Engineer: How does a nanobody grip a site where greasy side chains sit among charged ones, spread across helices and loops? The target is a DUF2384 domain-containing protein from Stenotrophomonas.

Target sequence: MHESERNQPDDLEEGGIRIFQRIAEAWSLGKDEQRQMLALPELPQTADDAQWLIDDLVLMRIGYIISIYRMLHTIFRSPQQANSWIRRKNAAAMFGGEPAIKLMCTGDIEILEAVRNHLDAQMR

Starting nanobody: DVQLVESGGGLVQAGGSLGLSCAASGTTFSSFGMGWYRQAPGKQREMVATSYSNGRIDYADSAKGRFTISRDNAKNTVYLQMNSLKPEDTAVYYCNYLGKNSRGELTHYWGQGTQVTVSS

In silico complex, binder last:
Amino acid sequence: MHESERNQPDDLEEGGIRIFQRIAEAWSLGKDEQRQMLALPELPQTADDAQWLIDDLVLMRIGYIISIYRMLHTIFRSPQQANSWIRRKNAAAMFGGEPAIKLMCTGDIEILEAVRNHLDAQMR
Amino acid sequence: DVQLVESGGGLVQAGGSLGLSCAASGTTFSSFGMGWYRQAPGKQREMVATSYSNGRIDYADSAKGRFTISRDNAKNTVYLQMNSLKPEDTAVYYCNYLGKNSRGELTHYWGQGTQVTVSS
């Protein structure tokens, strides 16, 4: 067995996609939902892909998604409630009775910001 | 302040076709999409088709392959062509406009609805 020590990449693009992937697992996002939420034609599969595919706009999307995730876990005591929120039907005016994931998967940065702002308004 | 006027509803026999249209008027601060929702008696309102401003189109599973959404941006009008209609498609169909209000808050605006009835 010939394993070499691997330098853990610490750059913003690779770190951001790793955090997103953990959130995607927690939210049970399929591959299409992940691509749509980040507005990517394909998901990065290697560290080299991440540096090439993850530009500043994708990093902004990841930033909003991370904020949404943290806010949900502040609002809800139960991880199950926090992680299921994006799929629950939502009667608030911005969601129109549809789950938040419908809007989040448009890939529009302003919509991700609007979801973050909606949750922020619910926090004290 | 957005006003939505639907037209094209009515009675049609199963297997038939019907076209809906909706014209949006009034001042809006930004538009993120237009689409169609429906509500059958005793059921929650559900999305049927949405045409987003970034070019993305979403259909409900029940609509895929049978319904086609299209848009005329010059007229601020969205259309829904419904083919191969089934009695299960019977509902009030609402035009929907997704945009920001005067306070910058994203919200859905709704038409008054048009009845579609599909007889067996």

Analyst: Every structure and verdict here comes from computation, with no affinity measured. Numbering runs sequentially along each chain, not by an antibody scheme. Initially, the binder's CDR1 meets target Glu110 and Ile111, CDR2 lies by Thr106, and CDR3 follows the loop from Ala93 to Gly96. Each design is made from the best so far, the incumbent.

Engineer: What does L98M do in CDR3?

Analyst: Binder Leu98 only grazes target Met94 and Leu103. With methionine, predicted binding is greatly reduced, and the nanobody cannot be placed reliably. Such light contacts hardly explain that, though leucine's branched shape may matter.

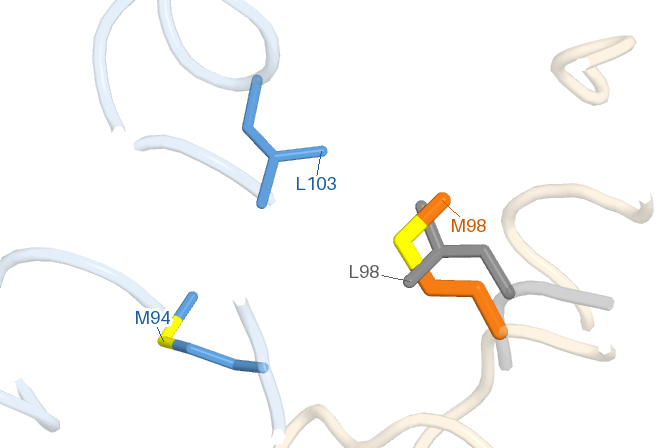
Binder mutation L98M beside target Met94 and Leu103, with the old side chain gray, the new one orange and target residues blue. Here and below, any dashes link polar atoms that lie close in one sampled model; a bond that most other predictions lack is treated as absent in the text.

Engineer: And Y52G, in CDR2?

Analyst: Binder Tyr52 rests against target Thr106. Replacing it brings a large predicted loss. Glycine makes no lasting contact, and binder Arg56 stops leaning on Thr106, although binder Thr50 gains a hydrogen bond to target Lys102. The ring probably both covers the helix and steadies its own loop.

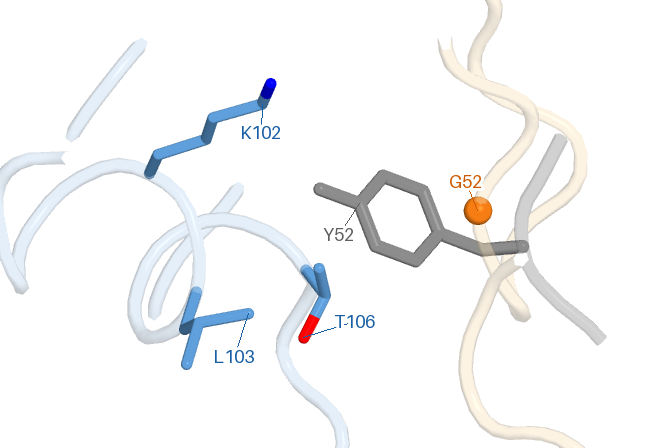
Y52G with target Lys102, Leu103 and Thr106.

Engineer: What about R56T together with H108V?

Analyst: In CDR2, Arg56 lies against target Gln36 and Thr106, hydrogen bonding to Gln36 and the Cys105 backbone. In CDR3, His108 covers target Met94, Phe95 and Gly96 and bonds to the backbones of Ala93 and Met94. The pair is predicted to strengthen binding and becomes the incumbent.

Thr56 just brushes Thr106, while Val108 keeps the backbone bond to Ala93 and the contact with Met94 and Gly96. New hydrogen bonds join binder Tyr37 to target Glu98, and binder Thr50 and Tyr52 to target Lys102. Smaller side chains may let the nanobody settle differently, but neither mutation can take the credit alone.

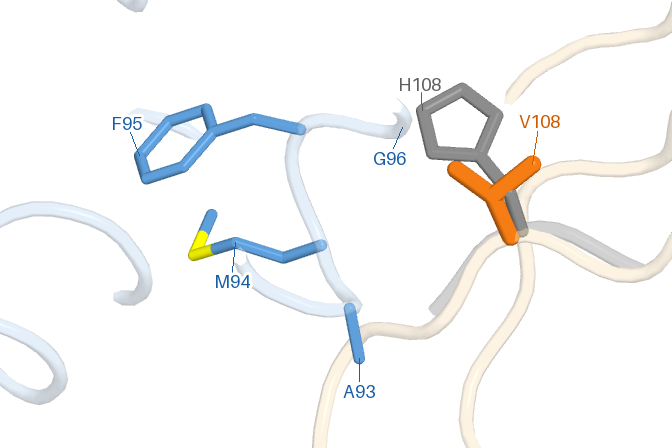
H108V beside target Ala93, Met94, Phe95 and Gly96.

Engineer: How does L98E fare on that background?

Analyst: Binder Leu98 now lightly touches target Met94, Leu103 and Ile111. Glutamate is strongly disfavored by the calculation, and no dependable binding arrangement emerges. Taking a charge out of water and into these nonpolar surroundings is probably costly.

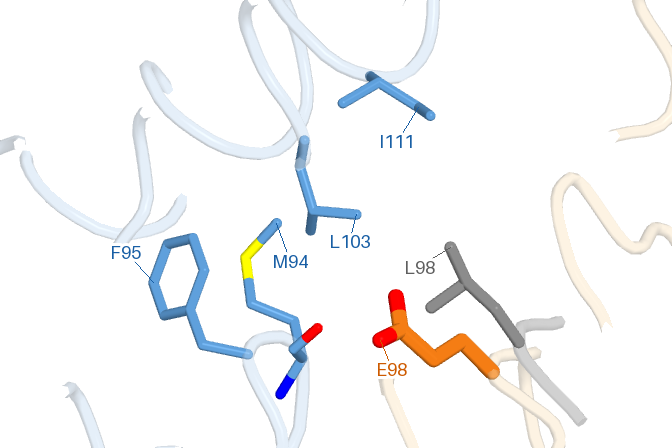
L98E laid onto the earlier pose, near target Met94, Phe95, Leu103 and Ile111.

Engineer: And L98F with K100H?

Analyst: Leu98 has those same neighbors, while Lys100, also in CDR3, has no steady partner. Predicted binding falls sharply, leaving the binder's placement uncertain. An aromatic ring may be too bulky at position 98, although the histidine could also be responsible.

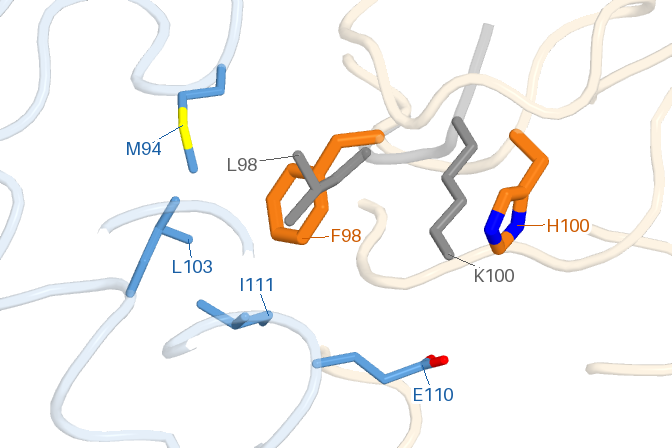
L98F and K100H overlaid on the earlier pose, with target Met94, Leu103, Glu110 and Ile111.

Engineer: What happens with D58R and K100L?

Analyst: Asp58 in CDR2 makes glancing contact with target Lys102, and binder Lys100 is still unpartnered. The result is a large predicted loss, without a trustworthy pose. Arginine might repel Lys102, but its effect cannot be separated from removing the charge at position 100.

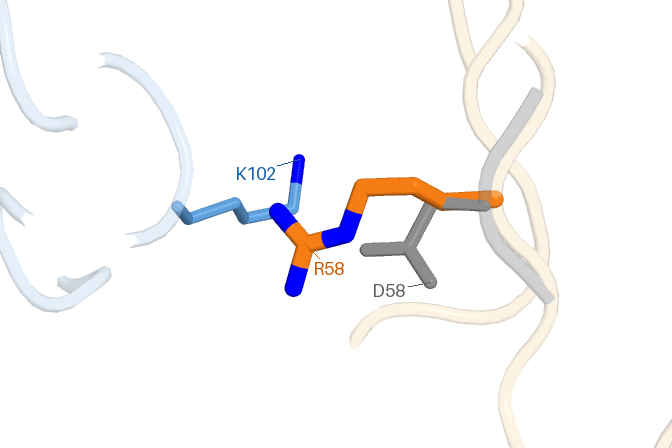
D58R superimposed on the earlier pose, beside target Lys102.

Engineer: Suppose the mutations are S30R and V108H?

Analyst: Ser30 in CDR1 has no regular contact, while binder Val108 holds target Ala93, Met94 and Gly96. Predicted binding is essentially unchanged, so the incumbent stays. Arg30 forms salt bridges with target Asp108 and Glu110, and His108 regains its original contacts. Binder Met47 meets target Glu98 and binder Asp58 pairs with Lys102, but the hydrogen bonds from binder Tyr37, Thr50 and Tyr52 disappear. The gains and losses may cancel.

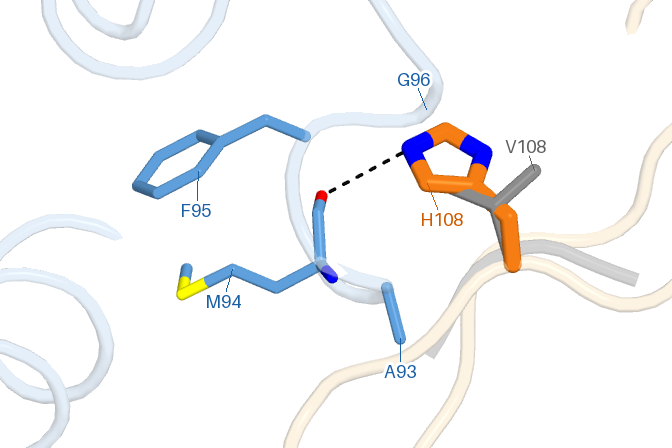
V108H against target Ala93, Met94, Phe95 and Gly96.

Engineer: What of Y52A with V108I?

Analyst: Binder Tyr52 bonds to target Lys102 and lies over Leu103 and Thr106, while Val108 sits on the target's Met94 loop. This design is predicted to weaken binding greatly, and its orientation is unresolved. Losing the ring is a plausible cause, given Y52G, though isoleucine may contribute.

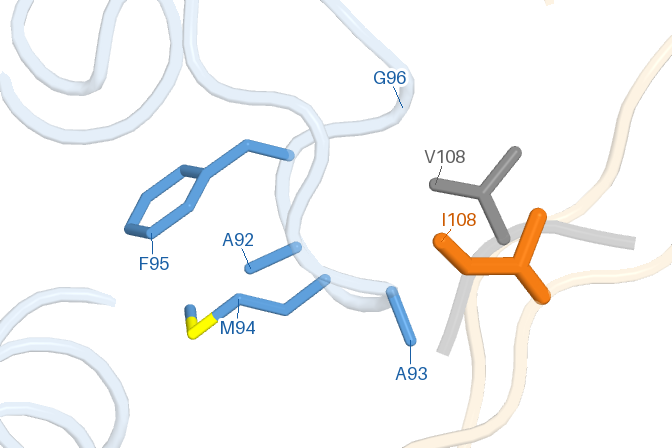
V108I placed on the earlier pose, along target Ala92 through Gly96.

Engineer: How about F32W in CDR1?

Analyst: Binder Phe32 presses against target Glu110 and Ile111. With tryptophan, the modelled interface deteriorates. The new ring keeps only Ile111, and binder Thr50 and Tyr52 lose their bonds to target Lys102. Binder Asp58 pairs with that lysine instead, and Leu98 settles against target Leu103. The larger ring seems to shift how the nanobody sits.

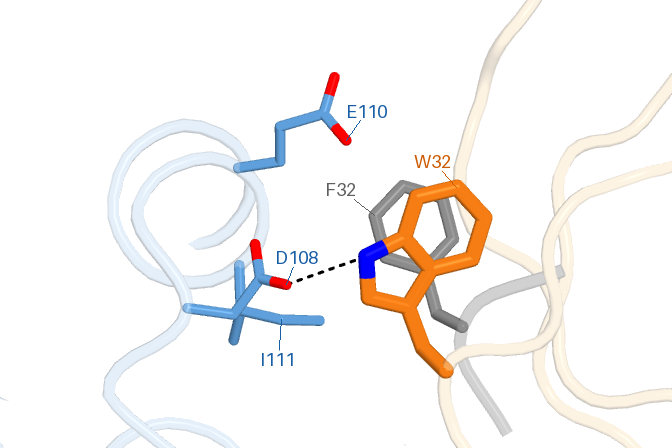
F32W near target Asp108, Glu110 and Ile111.

Engineer: And F32R combined with L106T?

Analyst: Phe32 covers target Glu110 and Ile111, and Leu106 in CDR3 covers target Met94 and Ala114. The calculation strongly disfavors the pair and finds no reliable placement. Both mutations put polar groups where hydrophobic ones make contact, which probably outweighs any attraction between arginine and the nearby acids. Their separate costs are unknown.

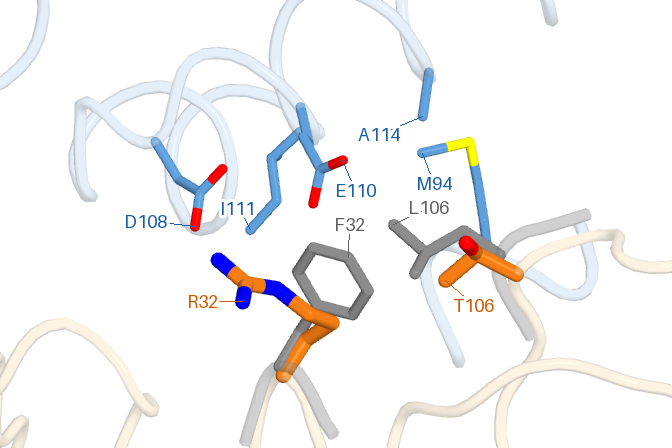
L106T and F32R laid onto the earlier pose, with target Met94, Asp108, Glu110, Ile111 and Ala114.

Engineer: What does V108F do?

Analyst: Binder Val108 bonds backbone to backbone with target Ala93 and touches Met94 and Gly96. A large predicted loss follows the mutation. Phenylalanine reaches Phe95 as well, but the backbone bond is gone. Binder Tyr37 leaves target Glu98 and Thr50 loses its bond to Lys102, while binder Asn54 and Lys100 come against target Thr106 and Glu110, respectively. The bulky ring may pry the backbones apart, at a cost the added packing cannot repay.

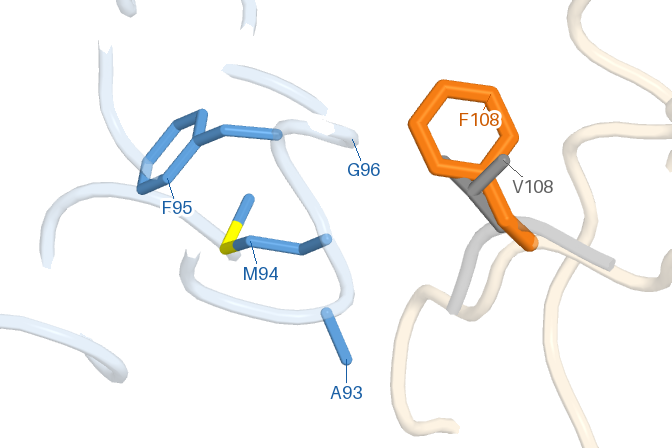
V108F beside target Ala93, Met94, Phe95 and Gly96.

Engineer: What comes of T56S and T107I?

Analyst: Binder Thr56 skims target Thr106, and Thr107 in CDR3 skims target Ala93 and Met94. Predicted binding is reduced. Ser56 has no persistent contact, and Ile107 only brushes Ala93. Binder Val108 loses target Gly96, while target Lys102 trades its bonds with Thr50 and Tyr52 for a salt bridge with Asp58. Either threonine may help position its neighbors.

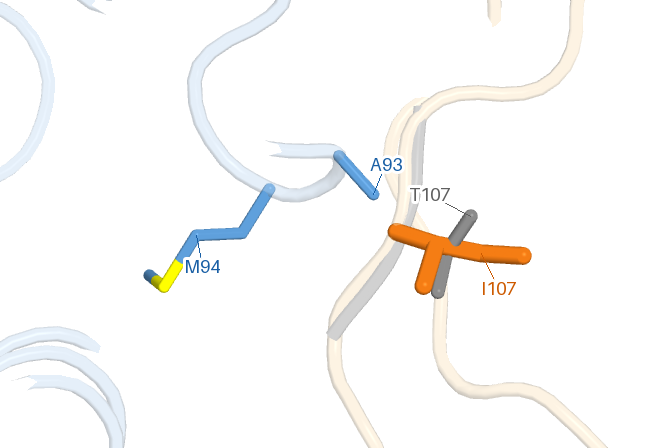
T107I next to target Ala93 and Met94.

Engineer: And N54G with V108H?

Analyst: Asn54 in CDR2 hydrogen bonds to the backbone of target Thr106, and Val108 lies along the target's Met94 loop. The modelled interface comes out about level, and neither mutation is kept. Gly54 loses contact, while His108 recovers Phe95 and the bond to the Met94 backbone. As in the other V108H design, binder Asp58 pairs with target Lys102, and Tyr37, Thr50 and Tyr52 lose their hydrogen bonds. That repetition suggests position 108 influences which polar contacts form elsewhere.

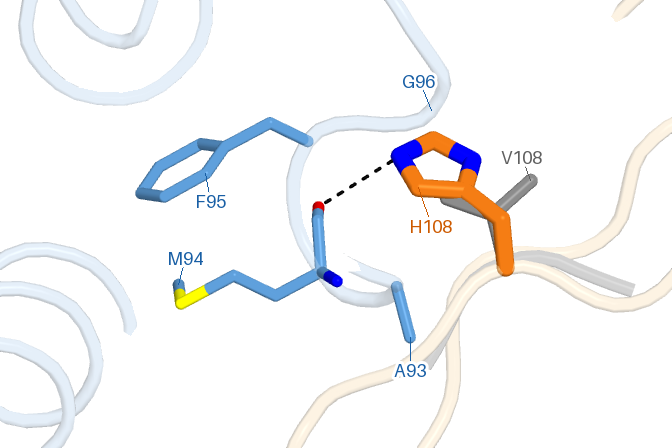
V108H with the target loop from Ala93 to Gly96.

Engineer: How do T50D and N54Y fare in CDR2?

Analyst: Binder Thr50 bonds to target Lys102, and Asn54 to the target's Thr106 backbone. Predicted binding is much weaker, and the nanobody adopts a different pose. Asp50 forms a salt bridge with target Arg70. Tyr54 lies among target Gly15, Gly16, Ile19, Leu59, Ile62 and Ile66, bonding to the backbones of Leu59 and Gly63. The move may reflect a poor fit at the original site more than any merit of the new one.

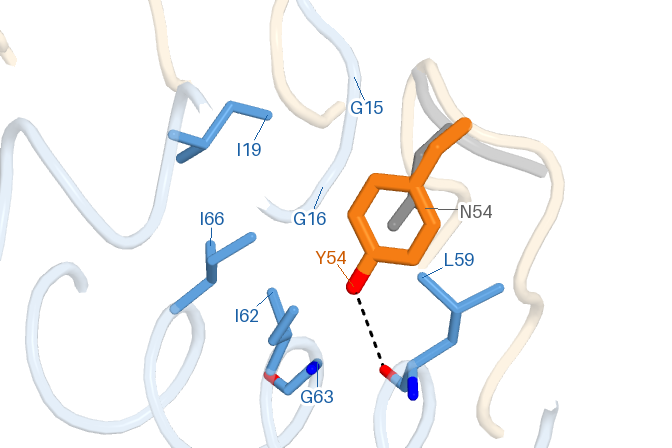
N54Y with the old binder laid onto the new pose, among target residues including Ile19, Leu59, Ile62 and Ile66.

Engineer: What about S53R in the same loop?

Analyst: Binder Ser53 has no stable contact with the target. Here the modelled interface improves, making this design the incumbent. Arg53 forms salt bridges with target Asp108 and Glu110, and binder Leu98 rests more fully on target Leu103. The long, positive side chain probably helps by reaching the acidic patch without sacrificing an existing contact.

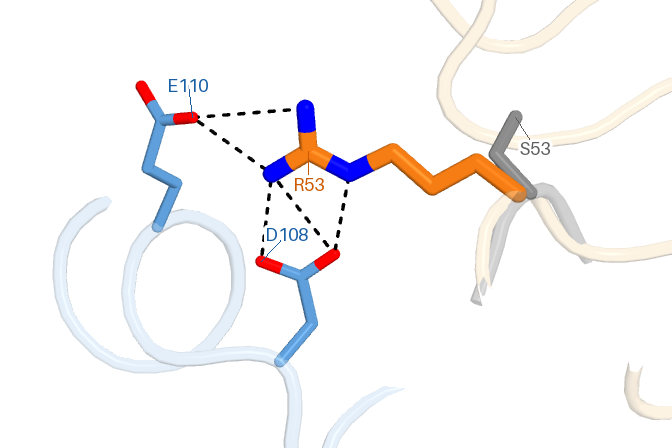
S53R with target Asp108 and Glu110.

Engineer: And F29S with K100R?

Analyst: Phe29 in CDR1 has no steady partner, whereas binder Lys100 forms a salt bridge with target Glu110 in this incumbent. The pair yields a predicted gain and is carried forward. Ser29 also lacks a partner, and Arg100 keeps the bridge. Arginine's broad charged group may suit the carboxylate better, but the contacts do not explain the gain or show which mutation supplies it.

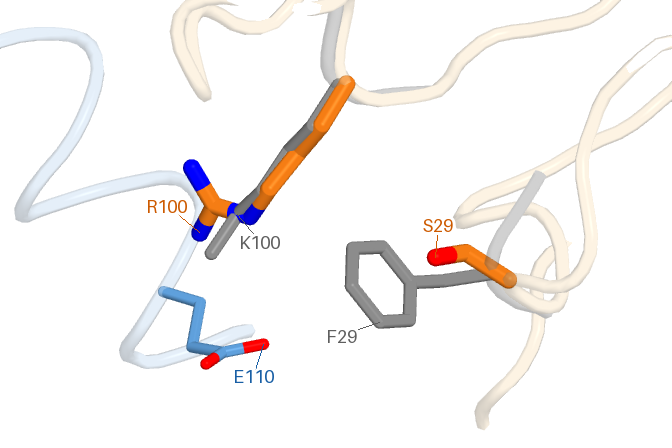
K100R and F29S, shown with target Glu110.

Engineer: Which design is best overall?

Analyst: That one, carrying F29S, S53R, R56T, K100R and H108V. Its predicted binding is greatly improved over the start, and its interface is modelled with confidence.

Final sequence: DVQLVESGGGLVQAGGSLGLSCAASGTTSSSFGMGWYRQAPGKQREMVATSYRNGTIDYADSAKGRFTISRDNAKNTVYLQMNSLKPEDTAVYYCNYLGRNSRGELTVYWGQGTQVTVSS

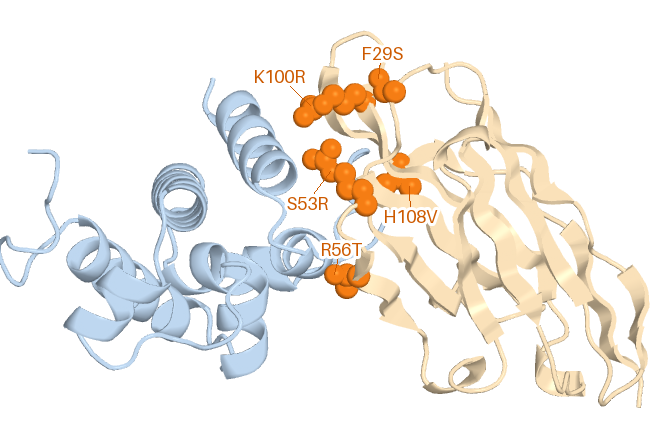
The whole final complex, with the target pale blue, the binder pale orange and side chains that differ from the start as orange spheres.

Engineer: So what does this target want from a binder?

Analyst: The predictions favor closely fitted hydrophobic side chains. Binder Phe32 lies on target Glu110 and Ile111, Leu98 on Leu103, and Leu106 on Met94, Ile111 and Ala114. Binder Tyr52 supplies a ring over target Leu103 and Thr106 and a hydrogen bond to Lys102. Binder position 108 does best with a side chain that preserves the backbone bond to Ala93, as valine and histidine do.

Around that center, they favor positive charge facing target Asp108 and Glu110, with the clearest evidence for binder Arg53 and support from Arg100. Framework Tyr37 bonds to target Glu98 and binder Asn54 to the Thr106 backbone, although one design loses both bonds at little predicted cost.

The calculations argue against replacing Leu98, stripping the ring from Tyr52, enlarging Phe32 or putting phenylalanine at 108. Making binder positions 32 and 106 polar together is also disfavored. At this site, shape appears to matter as much as hydrophobic character.